The target was a PH domain-containing protein, or possibly a single domain of one, and the binder was a nanobody, numbered here sequentially along its chain.

Target sequence: MTQATWLGMEQKQHEWMQAVTEALSDLLAARVAQATLLEAMLVSHPDPGMLRKAWDELSSQRIAYVAQKKALADDPRPMDAYTLEQFQAWEEKLNRYFPRDVDTP

Starting nanobody: EVQLVESGGGVVQPGGSLRLSCAASGSTFNMILMAWYRQAPGKQRELVALILRNGITQSADSVKGRFTISRVNAKDTVYLQMNSLRPEDTALYYCYMLQLKKGVTLQYWGQGTLVTVSS

Backbone model:
Amino acid sequence: MTQATWLGMEQKQHEWMQAVTEALSDLLAARVAQATLLEAMLVSHPDPGMLRKAWDELSSQRIAYVAQKKALADDPRPMDAYTLEQFQAWEEKLNRYFPRDVDTP
Amino acid sequence: EVQLVESGGGVVQPGGSLRLSCAASGSTFNMILMAWYRQAPGKQRELVALILRNGITQSADSVKGRFTISRVNAKDTVYLQMNSLRPEDTALYYCYMLQLKKGVTLQYWGQGTLVTVSS
């Protein structure tokens, strides 16, 4: 491998790392703004019971889908764990704003 | 670690009923759901019914109205009530649990309990 080839590969690695860093920074910033808007909608929601019902239906469909893929296809993708953790985190956040009744399991 | 022990399988006539039980032992902290799967000879394993941590259930279309998954008093035991059994329900029934641990999912399977529906 020539010296010029080595230096070219190092420059491409720096450019790739910078692009990835910028993309991650953009995604994180967008997530903060989106979470802030969602929390504002939660605390100002006119019908928390309907919100809870809609969340339960939509989240359960997604969680069940993830579980079925893992059980049937033996899918080793780590993104599924991160996805499930985020659904759990939002469930806990909803429970802080709108605690479940004792007659709901 | 979690261990799943199924019971309640057997031989019944068409139209009969059975109740399967699955007892979970060990650390069930942060369980996502429990489920029943089944596998008939020569066929792929398929979902029968699941119950989420929050109590919401789903069932396969082929068993809706006939099978009911439930959890009683504790999150460590689930049941599958099977009514109006048909010969095509003949299969090995497996209990399944999905558990979430920091950045990974853990899957647990029981050894299975056989259900045979024949006249």

The site lay mainly on two helical stretches of the target, Asp56 to Leu72 and Asp80 to Gln88. Small alanines and a few larger hydrophobic residues, including Ile63, Val66 and Leu84, sat among polar and charged side chains. The nanobody met this surface with all three CDRs and part of its framework. All the structures and outcomes described here are computational predictions, and none has been measured experimentally.

The first mutant combined I32L in CDR1 with L98M in CDR3 and was expected to bind about as well as the starting sequence. Leu32 settled against the target's Ile63 and Leu84, where isoleucine had only grazed the surface, and Met98 reached beyond Ala67 to Lys70. Elsewhere, the binder's Asn54 and Gln58 gained hydrogen bonds, but its Asn30 lost one to the target's Gln88 and its Leu33 left Ala67. The gains and losses apparently cancelled, and neither mutation was kept.

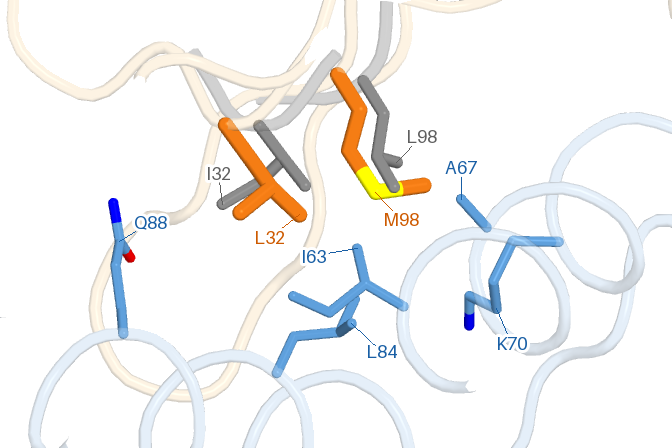
I32L and L98M, with old side chains in gray, new ones in orange, and target residues Ile63, Ala67, Lys70, Leu84 and Gln88 in blue. Here and below, any dashes link polar atoms that lie close in one sampled model; only those that persist from model to model count as bonds in the text.

L52V, in CDR2, was expected to make a stronger binder. Leucine had rested on the target's Ser60 and Ile63, whereas valine kept only Ser60. However, the binder's Leu33 now reached Ile63 and its Asn54 hydrogen-bonded to Ser60, suggesting that the shorter side chain let its neighbors approach the helix. This mutant became the parent sequence.

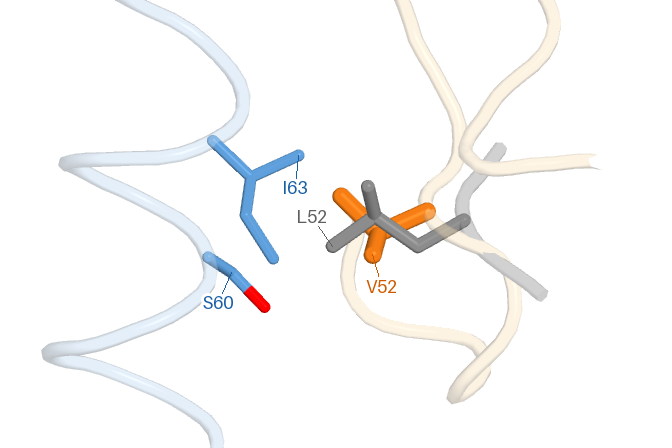
L52V beside target residues Ser60 and Ile63.

Pairing I32L in CDR1 with L100T in CDR3 gave a much weaker predicted binder, for which no reliable complex could be modelled. In the parent sequence, Leu100 lay across the target's Ala81, Leu84, Glu85 and Gln88, a patch that a short, polar threonine would cover poorly. Since I32L had been tolerated in another combination, L100T was the likelier culprit.

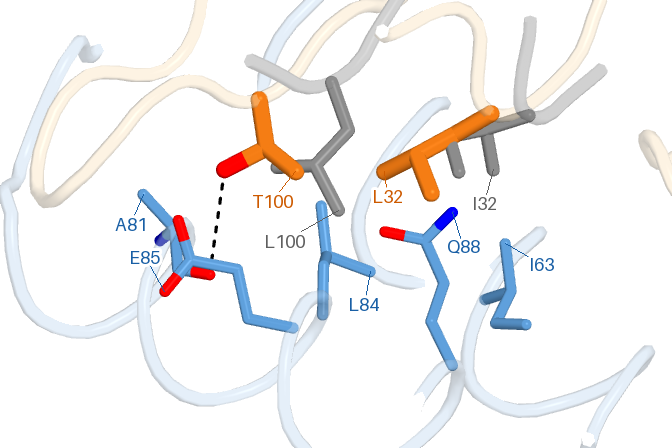
I32L and L100T with target residues Ile63, Ala81, Leu84, Glu85 and Gln88.

L98Y left the expected binding essentially unchanged. Leucine had touched only the target's Ala67, while tyrosine also covered Val66, Lys70 and Leu84 and hydrogen-bonded to Asp80. The binder's Thr105 lost its hydrogen bond to Lys70, which may have offset the broader packing. The parent sequence stayed as it was.

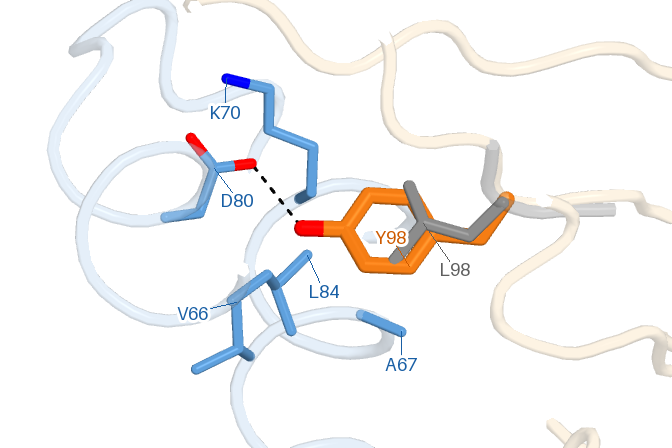
L98Y among target residues Val66, Ala67, Lys70, Asp80 and Leu84.

With Y96W, at the base of CDR3, the nanobody was expected to be a weaker binder. Tryptophan kept tyrosine's contact with the target's Ala71 and added Ala67, but the binder's Leu98 came off Ala67, Val52 off Ser60, and Gln107 lost its packing against Lys70. The larger ring seemed to displace its neighbors, and a new hydrogen bond from Gln107 to the target's Asp74 did not compensate.

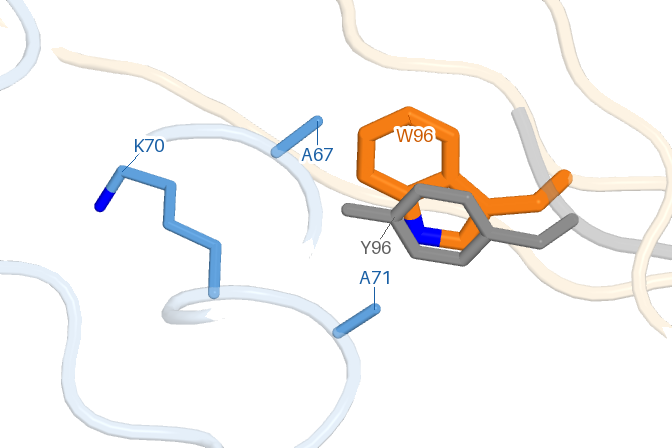
Y96W near target residues Ala67, Lys70 and Ala71.

The CDR3 pair Y96F and T105I also lowered the predicted affinity. Phe96 still sat on the target's Ala71, and Ile105 extended threonine's packing to Asp80 and Leu84. But isoleucine could not make the side-chain hydrogen bond to Lys70, and the binder's Gln107 lost its bond to the Ala71 backbone. Polar contacts may have mattered more here than added hydrophobic surface, although the two mutations were not separated.

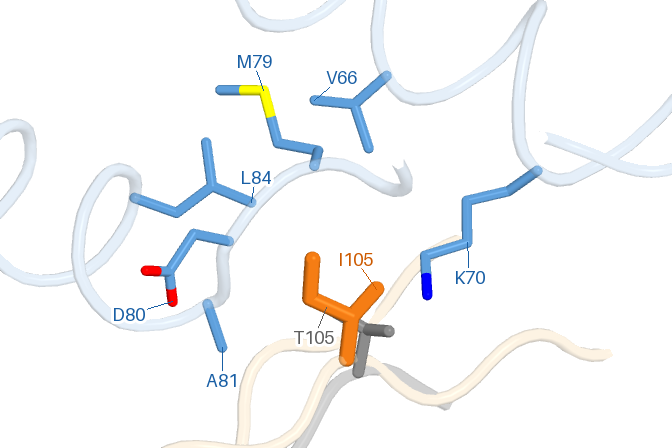
T105I with target residues including Lys70, Asp80, Ala81 and Leu84.

The next mutant carried I56W in CDR2 with L98Y and V104E in CDR3, and was expected to be a stronger binder. Isoleucine had lain on the target's Asp56 and Ser60; tryptophan spread over Glu57, Ser60 and Gln61 and hydrogen-bonded to Glu57, as its broad ring and indole NH would allow. Tyr98 again covered Val66, Ala67, Lys70 and Leu84, while Glu104, like the valine before it, only brushed Ala81. The binder's Tyr96 also gained a hydrogen bond to the Ala67 backbone, though a few other contacts loosened. Because L98Y alone had been neutral, Trp56 was a plausible but unproven source of the gain. All three mutations entered the parent sequence.

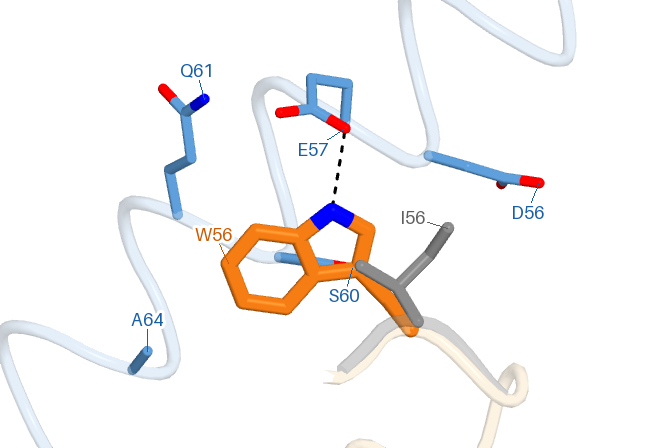
I56W against target residues Asp56, Glu57, Ser60, Gln61 and Ala64.

A weaker binder was predicted when L33F was introduced into CDR1. Leucine had packed against the target's Ile63 and Ala67, whereas phenylalanine shifted to Ala64, Ala67 and Gln68. The binder's Leu47 and Leu50 both lost Gln68, and its Tyr37 lost Leu72. The ring probably propped the framework away from the helix.

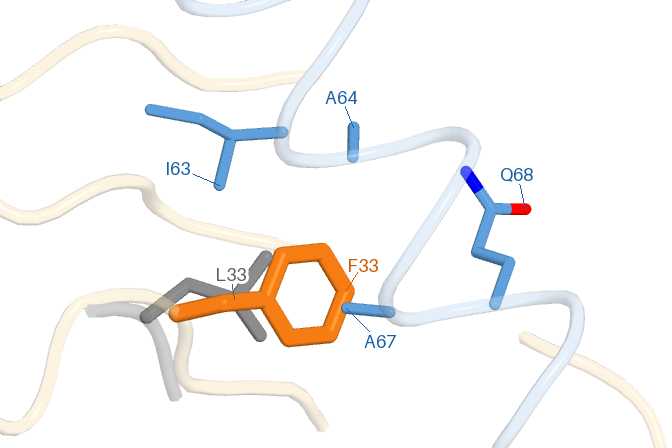
L33F with target residues Ile63, Ala64, Ala67 and Gln68.

W56R and Q58N, both in CDR2, sharply reduced the expected affinity and left no dependable model of the complex. Arginine might have seemed suited to the target's nearby Asp56 and Glu57, but it removed the broad ring covering Glu57, Ser60 and Gln61. The binder's Gln58 had scarcely met the target, so losing tryptophan was the more likely cause.

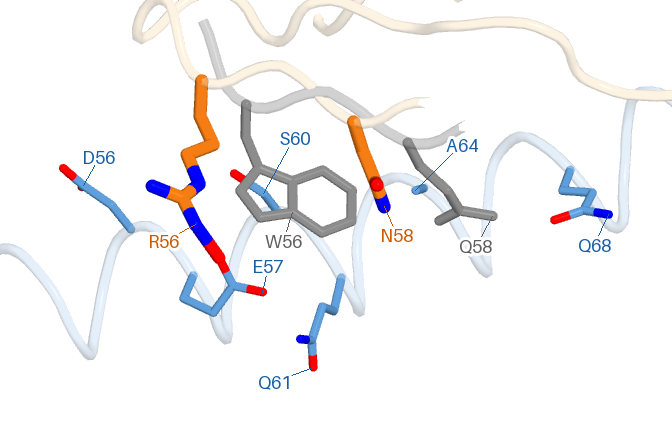
W56R and Q58N with target residues including Asp56, Glu57, Ser60, Gln61 and Gln68.

M31I in CDR1 together with L50G in CDR2 produced what was expected to be a stronger binder. Residue 31 made no lasting contact as either amino acid, and glycine gave up the packing of Leu50 on the target's Ala64 and Gln68. The gains appeared in CDR1, where Ile32 now engaged Ile63 and Leu84, and Leu33 added Ala64. Removing bulk may have let that loop sit closer, although either mutation could have contributed. Both were carried into the parent sequence.

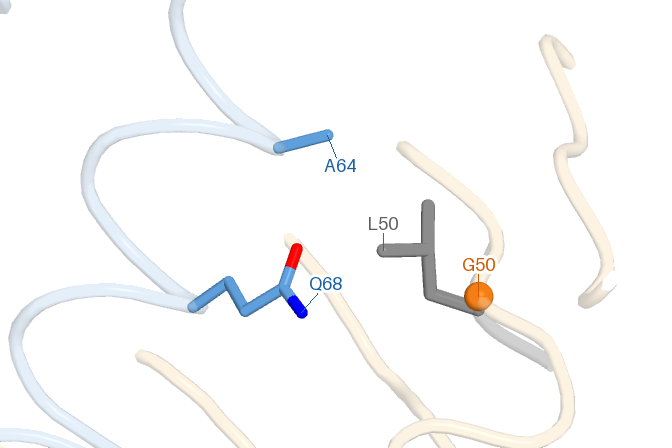
L50G opposite target residues Ala64 and Gln68.

The combination of I32E, L33H and K102R was expected to bind more weakly. Glu32 hydrogen-bonded to the target's Gln88 but abandoned Ile63 and Leu84, and His33 kept Ala64 and Ala67 while losing Ile63. In CDR3, Arg102 remained as marginal to Glu85 as lysine had been. Polar side chains in CDR1 appeared to be poor partners for this hydrophobic patch.

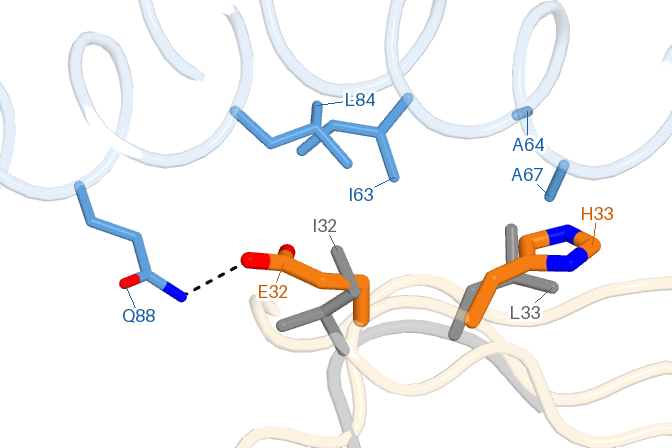
I32E and L33H with target residues Ile63, Ala64, Ala67, Leu84 and Gln88.

For V52W and N54R in CDR2, combined with L106F in CDR3, the prediction was a far weaker binder with no settled binding mode. Val52 had fitted against the target's Ser60 and Ile63, Asn54 had hydrogen-bonded to Ser60, and Leu106 had hardly reached Lys70. Crowding by the two large CDR2 side chains was a reasonable explanation, but it could not be confirmed.

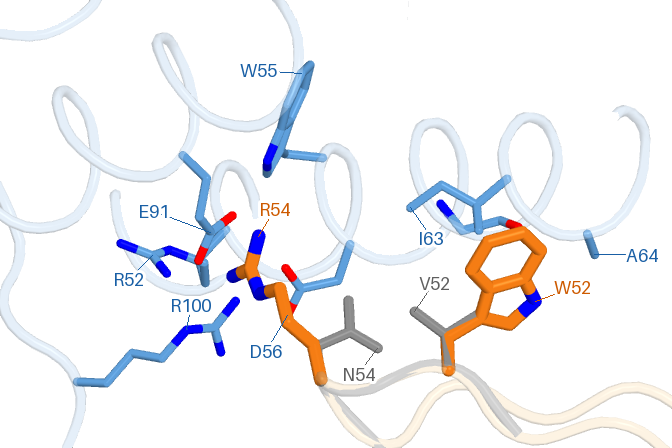
V52W and N54R laid onto the parent sequence's pose, with target residues including Arg52, Trp55, Asp56, Ser60, Ile63 and Arg100.

L100Y alone was expected to weaken binding. Tyrosine kept the target's Glu85 and Gln88 but lost leucine's contacts with Ala81 and Leu84, the hydrophobic part of the patch. Hydrogen bonds from the binder's Asn30 to Gln88 and from its Gln107 to the Ala71 backbone also disappeared. The rigid ring apparently could not follow the surface as leucine did.

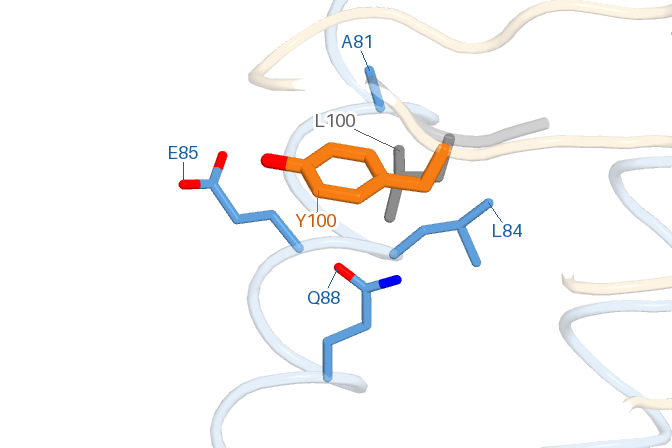
L100Y beside target residues Ala81, Leu84, Glu85 and Gln88.

A mutant bearing I32L, L33I and L100F was likewise predicted to be a weaker binder. Leu32 preserved the contacts with the target's Ile63 and Leu84, but Ile33 lost Ala67 and Phe100 lost Gln88. The binder's Asn30 again gave up its hydrogen bond, while its Val52 left Ile63 and its Tyr98 left Val66. All three replacements were hydrophobic, so side-chain shape seemed to matter as well.

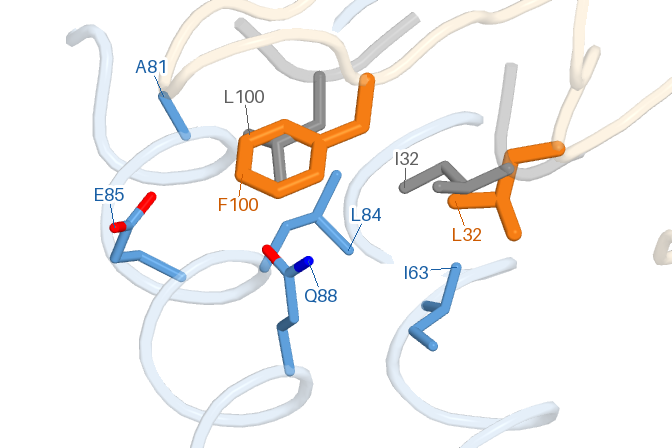
I32L and L100F with target residues Ile63, Ala81, Leu84, Glu85 and Gln88.

With N30Y, L33A and W56S, the expected affinity fell steeply. Tyr30 leaned on the target's Gln88 without asparagine's hydrogen bond. Ala33 was too short to retain leucine's packing on Ile63, Ala64 and Ala67, and Ser56 only skimmed Asp56 and Ser60, losing tryptophan's coverage and its bond to Glu57. CDR1 and CDR2 were stripped of contacts together, so no single mutation could be blamed.

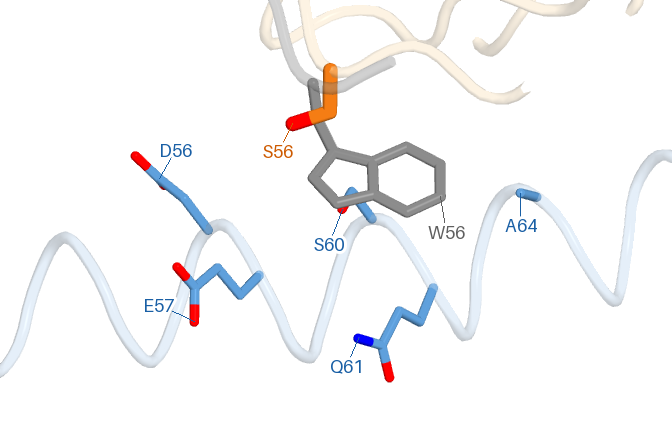
W56S with target residues Asp56, Glu57, Ser60, Gln61 and Ala64.

V52L, which restored the original residue, was expected to give a weaker binder. Leucine touched the target's Ser60 and Ile63, just as valine did in this parent sequence, yet the binder's Ile32 lost Ile63 and Leu84 and its Leu33 lost Ile63. This agreed with the earlier L52V result and suggested that extra length here held CDR1 off the target.

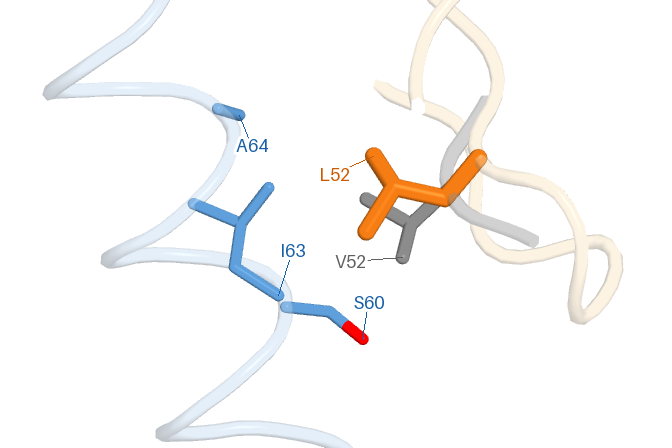
V52L near target residues Ser60, Ile63 and Ala64.

N30S, G55V and L100S together made a much weaker predicted binder. Ser30 no longer reached the target's Gln88, and Ser100 retained only Leu84 from leucine's broad footprint. Val55, in CDR2, picked up Asp56 where glycine had made no stable contact. The binder's Arg53 gained hydrogen bonds to Ser59 and Ser60 but came close to the like-charged Arg100 of the target, and CDR1 packing loosened. The losses probably outweighed these peripheral gains.

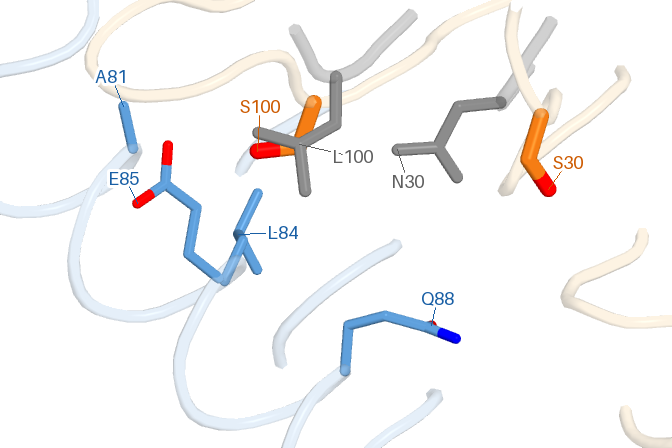
N30S and L100S with target residues Ala81, Leu84, Glu85 and Gln88.

Y98M was expected to bind less strongly than the parent sequence. Methionine kept the target's Val66 and Ala67 but lost Lys70 and Leu84, so it no longer bridged the two helical stretches. The binder's Ile32 also left Leu84. Tyrosine had been neutral when first introduced, so its advantage may have depended on the surrounding mutations.

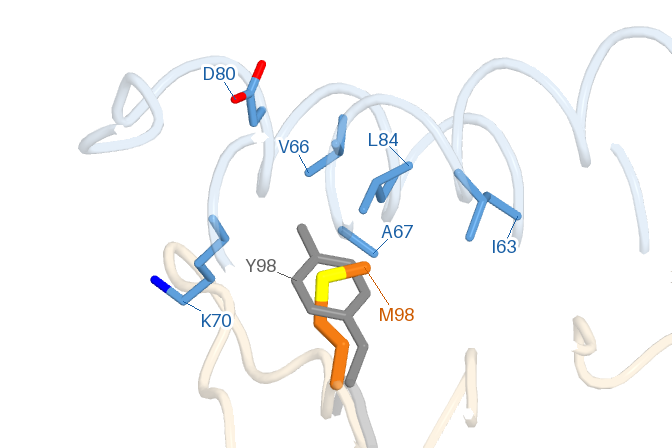
Y98M among target residues Ile63, Val66, Ala67, Lys70, Asp80 and Leu84.

I32S in CDR1 with G103D in CDR3 was expected to be a far weaker binder, and the model could not place it with confidence. Serine removed the hydrophobic side chain that had lain against the target's Ile63 and Leu84. Gly103 had hydrogen-bonded through its backbone to Glu85, where an aspartate could both restrict the loop and repel the acidic side chain. Either mutation might have been enough.

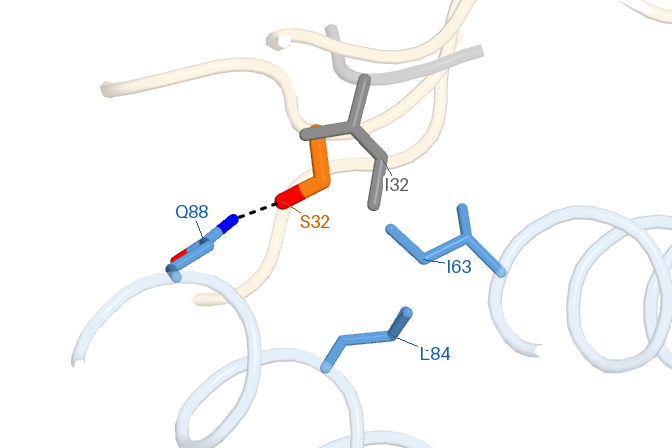
I32S with target residues Ile63, Leu84 and Gln88.

The best design overall carried M31I, L50G, L52V, I56W, L98Y and V104E. It was expected to be a much stronger binder than the starting nanobody, although its modelled interface was only moderately confident.

Final nanobody: EVQLVESGGGVVQPGGSLRLSCAASGSTFNIILMAWYRQAPGKQRELVAGIVRNGWTQSADSVKGRFTISRVNAKDTVYLQMNSLRPEDTALYYCYMYQLKKGETLQYWGQGTLVTVSS

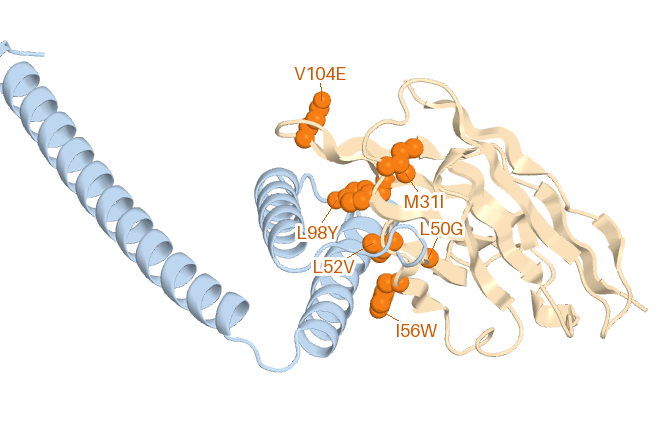
The whole final complex, with the target in pale blue, the binder in pale orange, and side chains that differ from the start as orange spheres.

Taken together, the predictions favored close hydrophobic packing on the target's Ile63, Ala64, Val66, Ala67 and Leu84. In the binder, this meant medium-sized aliphatic residues, Ile32 and Leu33, with a tyrosine at 98 spanning both helical stretches and a leucine at 100 covering the surface from Ala81 to Gln88. CDR2 did best with valine at 52 and, in combination with other mutations, glycine at 50 and a tryptophan at 56 lying over Glu57, Ser60 and Gln61. The binder's Tyr96, Tyr37 and Trp109 rested on Ala71. Around this packing, the favored design kept hydrogen bonds from Asn30 to Gln88, Asn54 to Ser60, Gly103 to Glu85, and Thr105 and Gln107 to the backbone around Lys70.

The predictions disfavored extra bulk at binder positions 33, 52, 96 and 100. Mutants with small or polar replacements at 32, 33, 56 or 100 also fared badly, though these were always tested alongside other mutations. A side chain that gained contacts of its own did not necessarily help, and the favored ones tended to be those that also let their neighbors reach the target.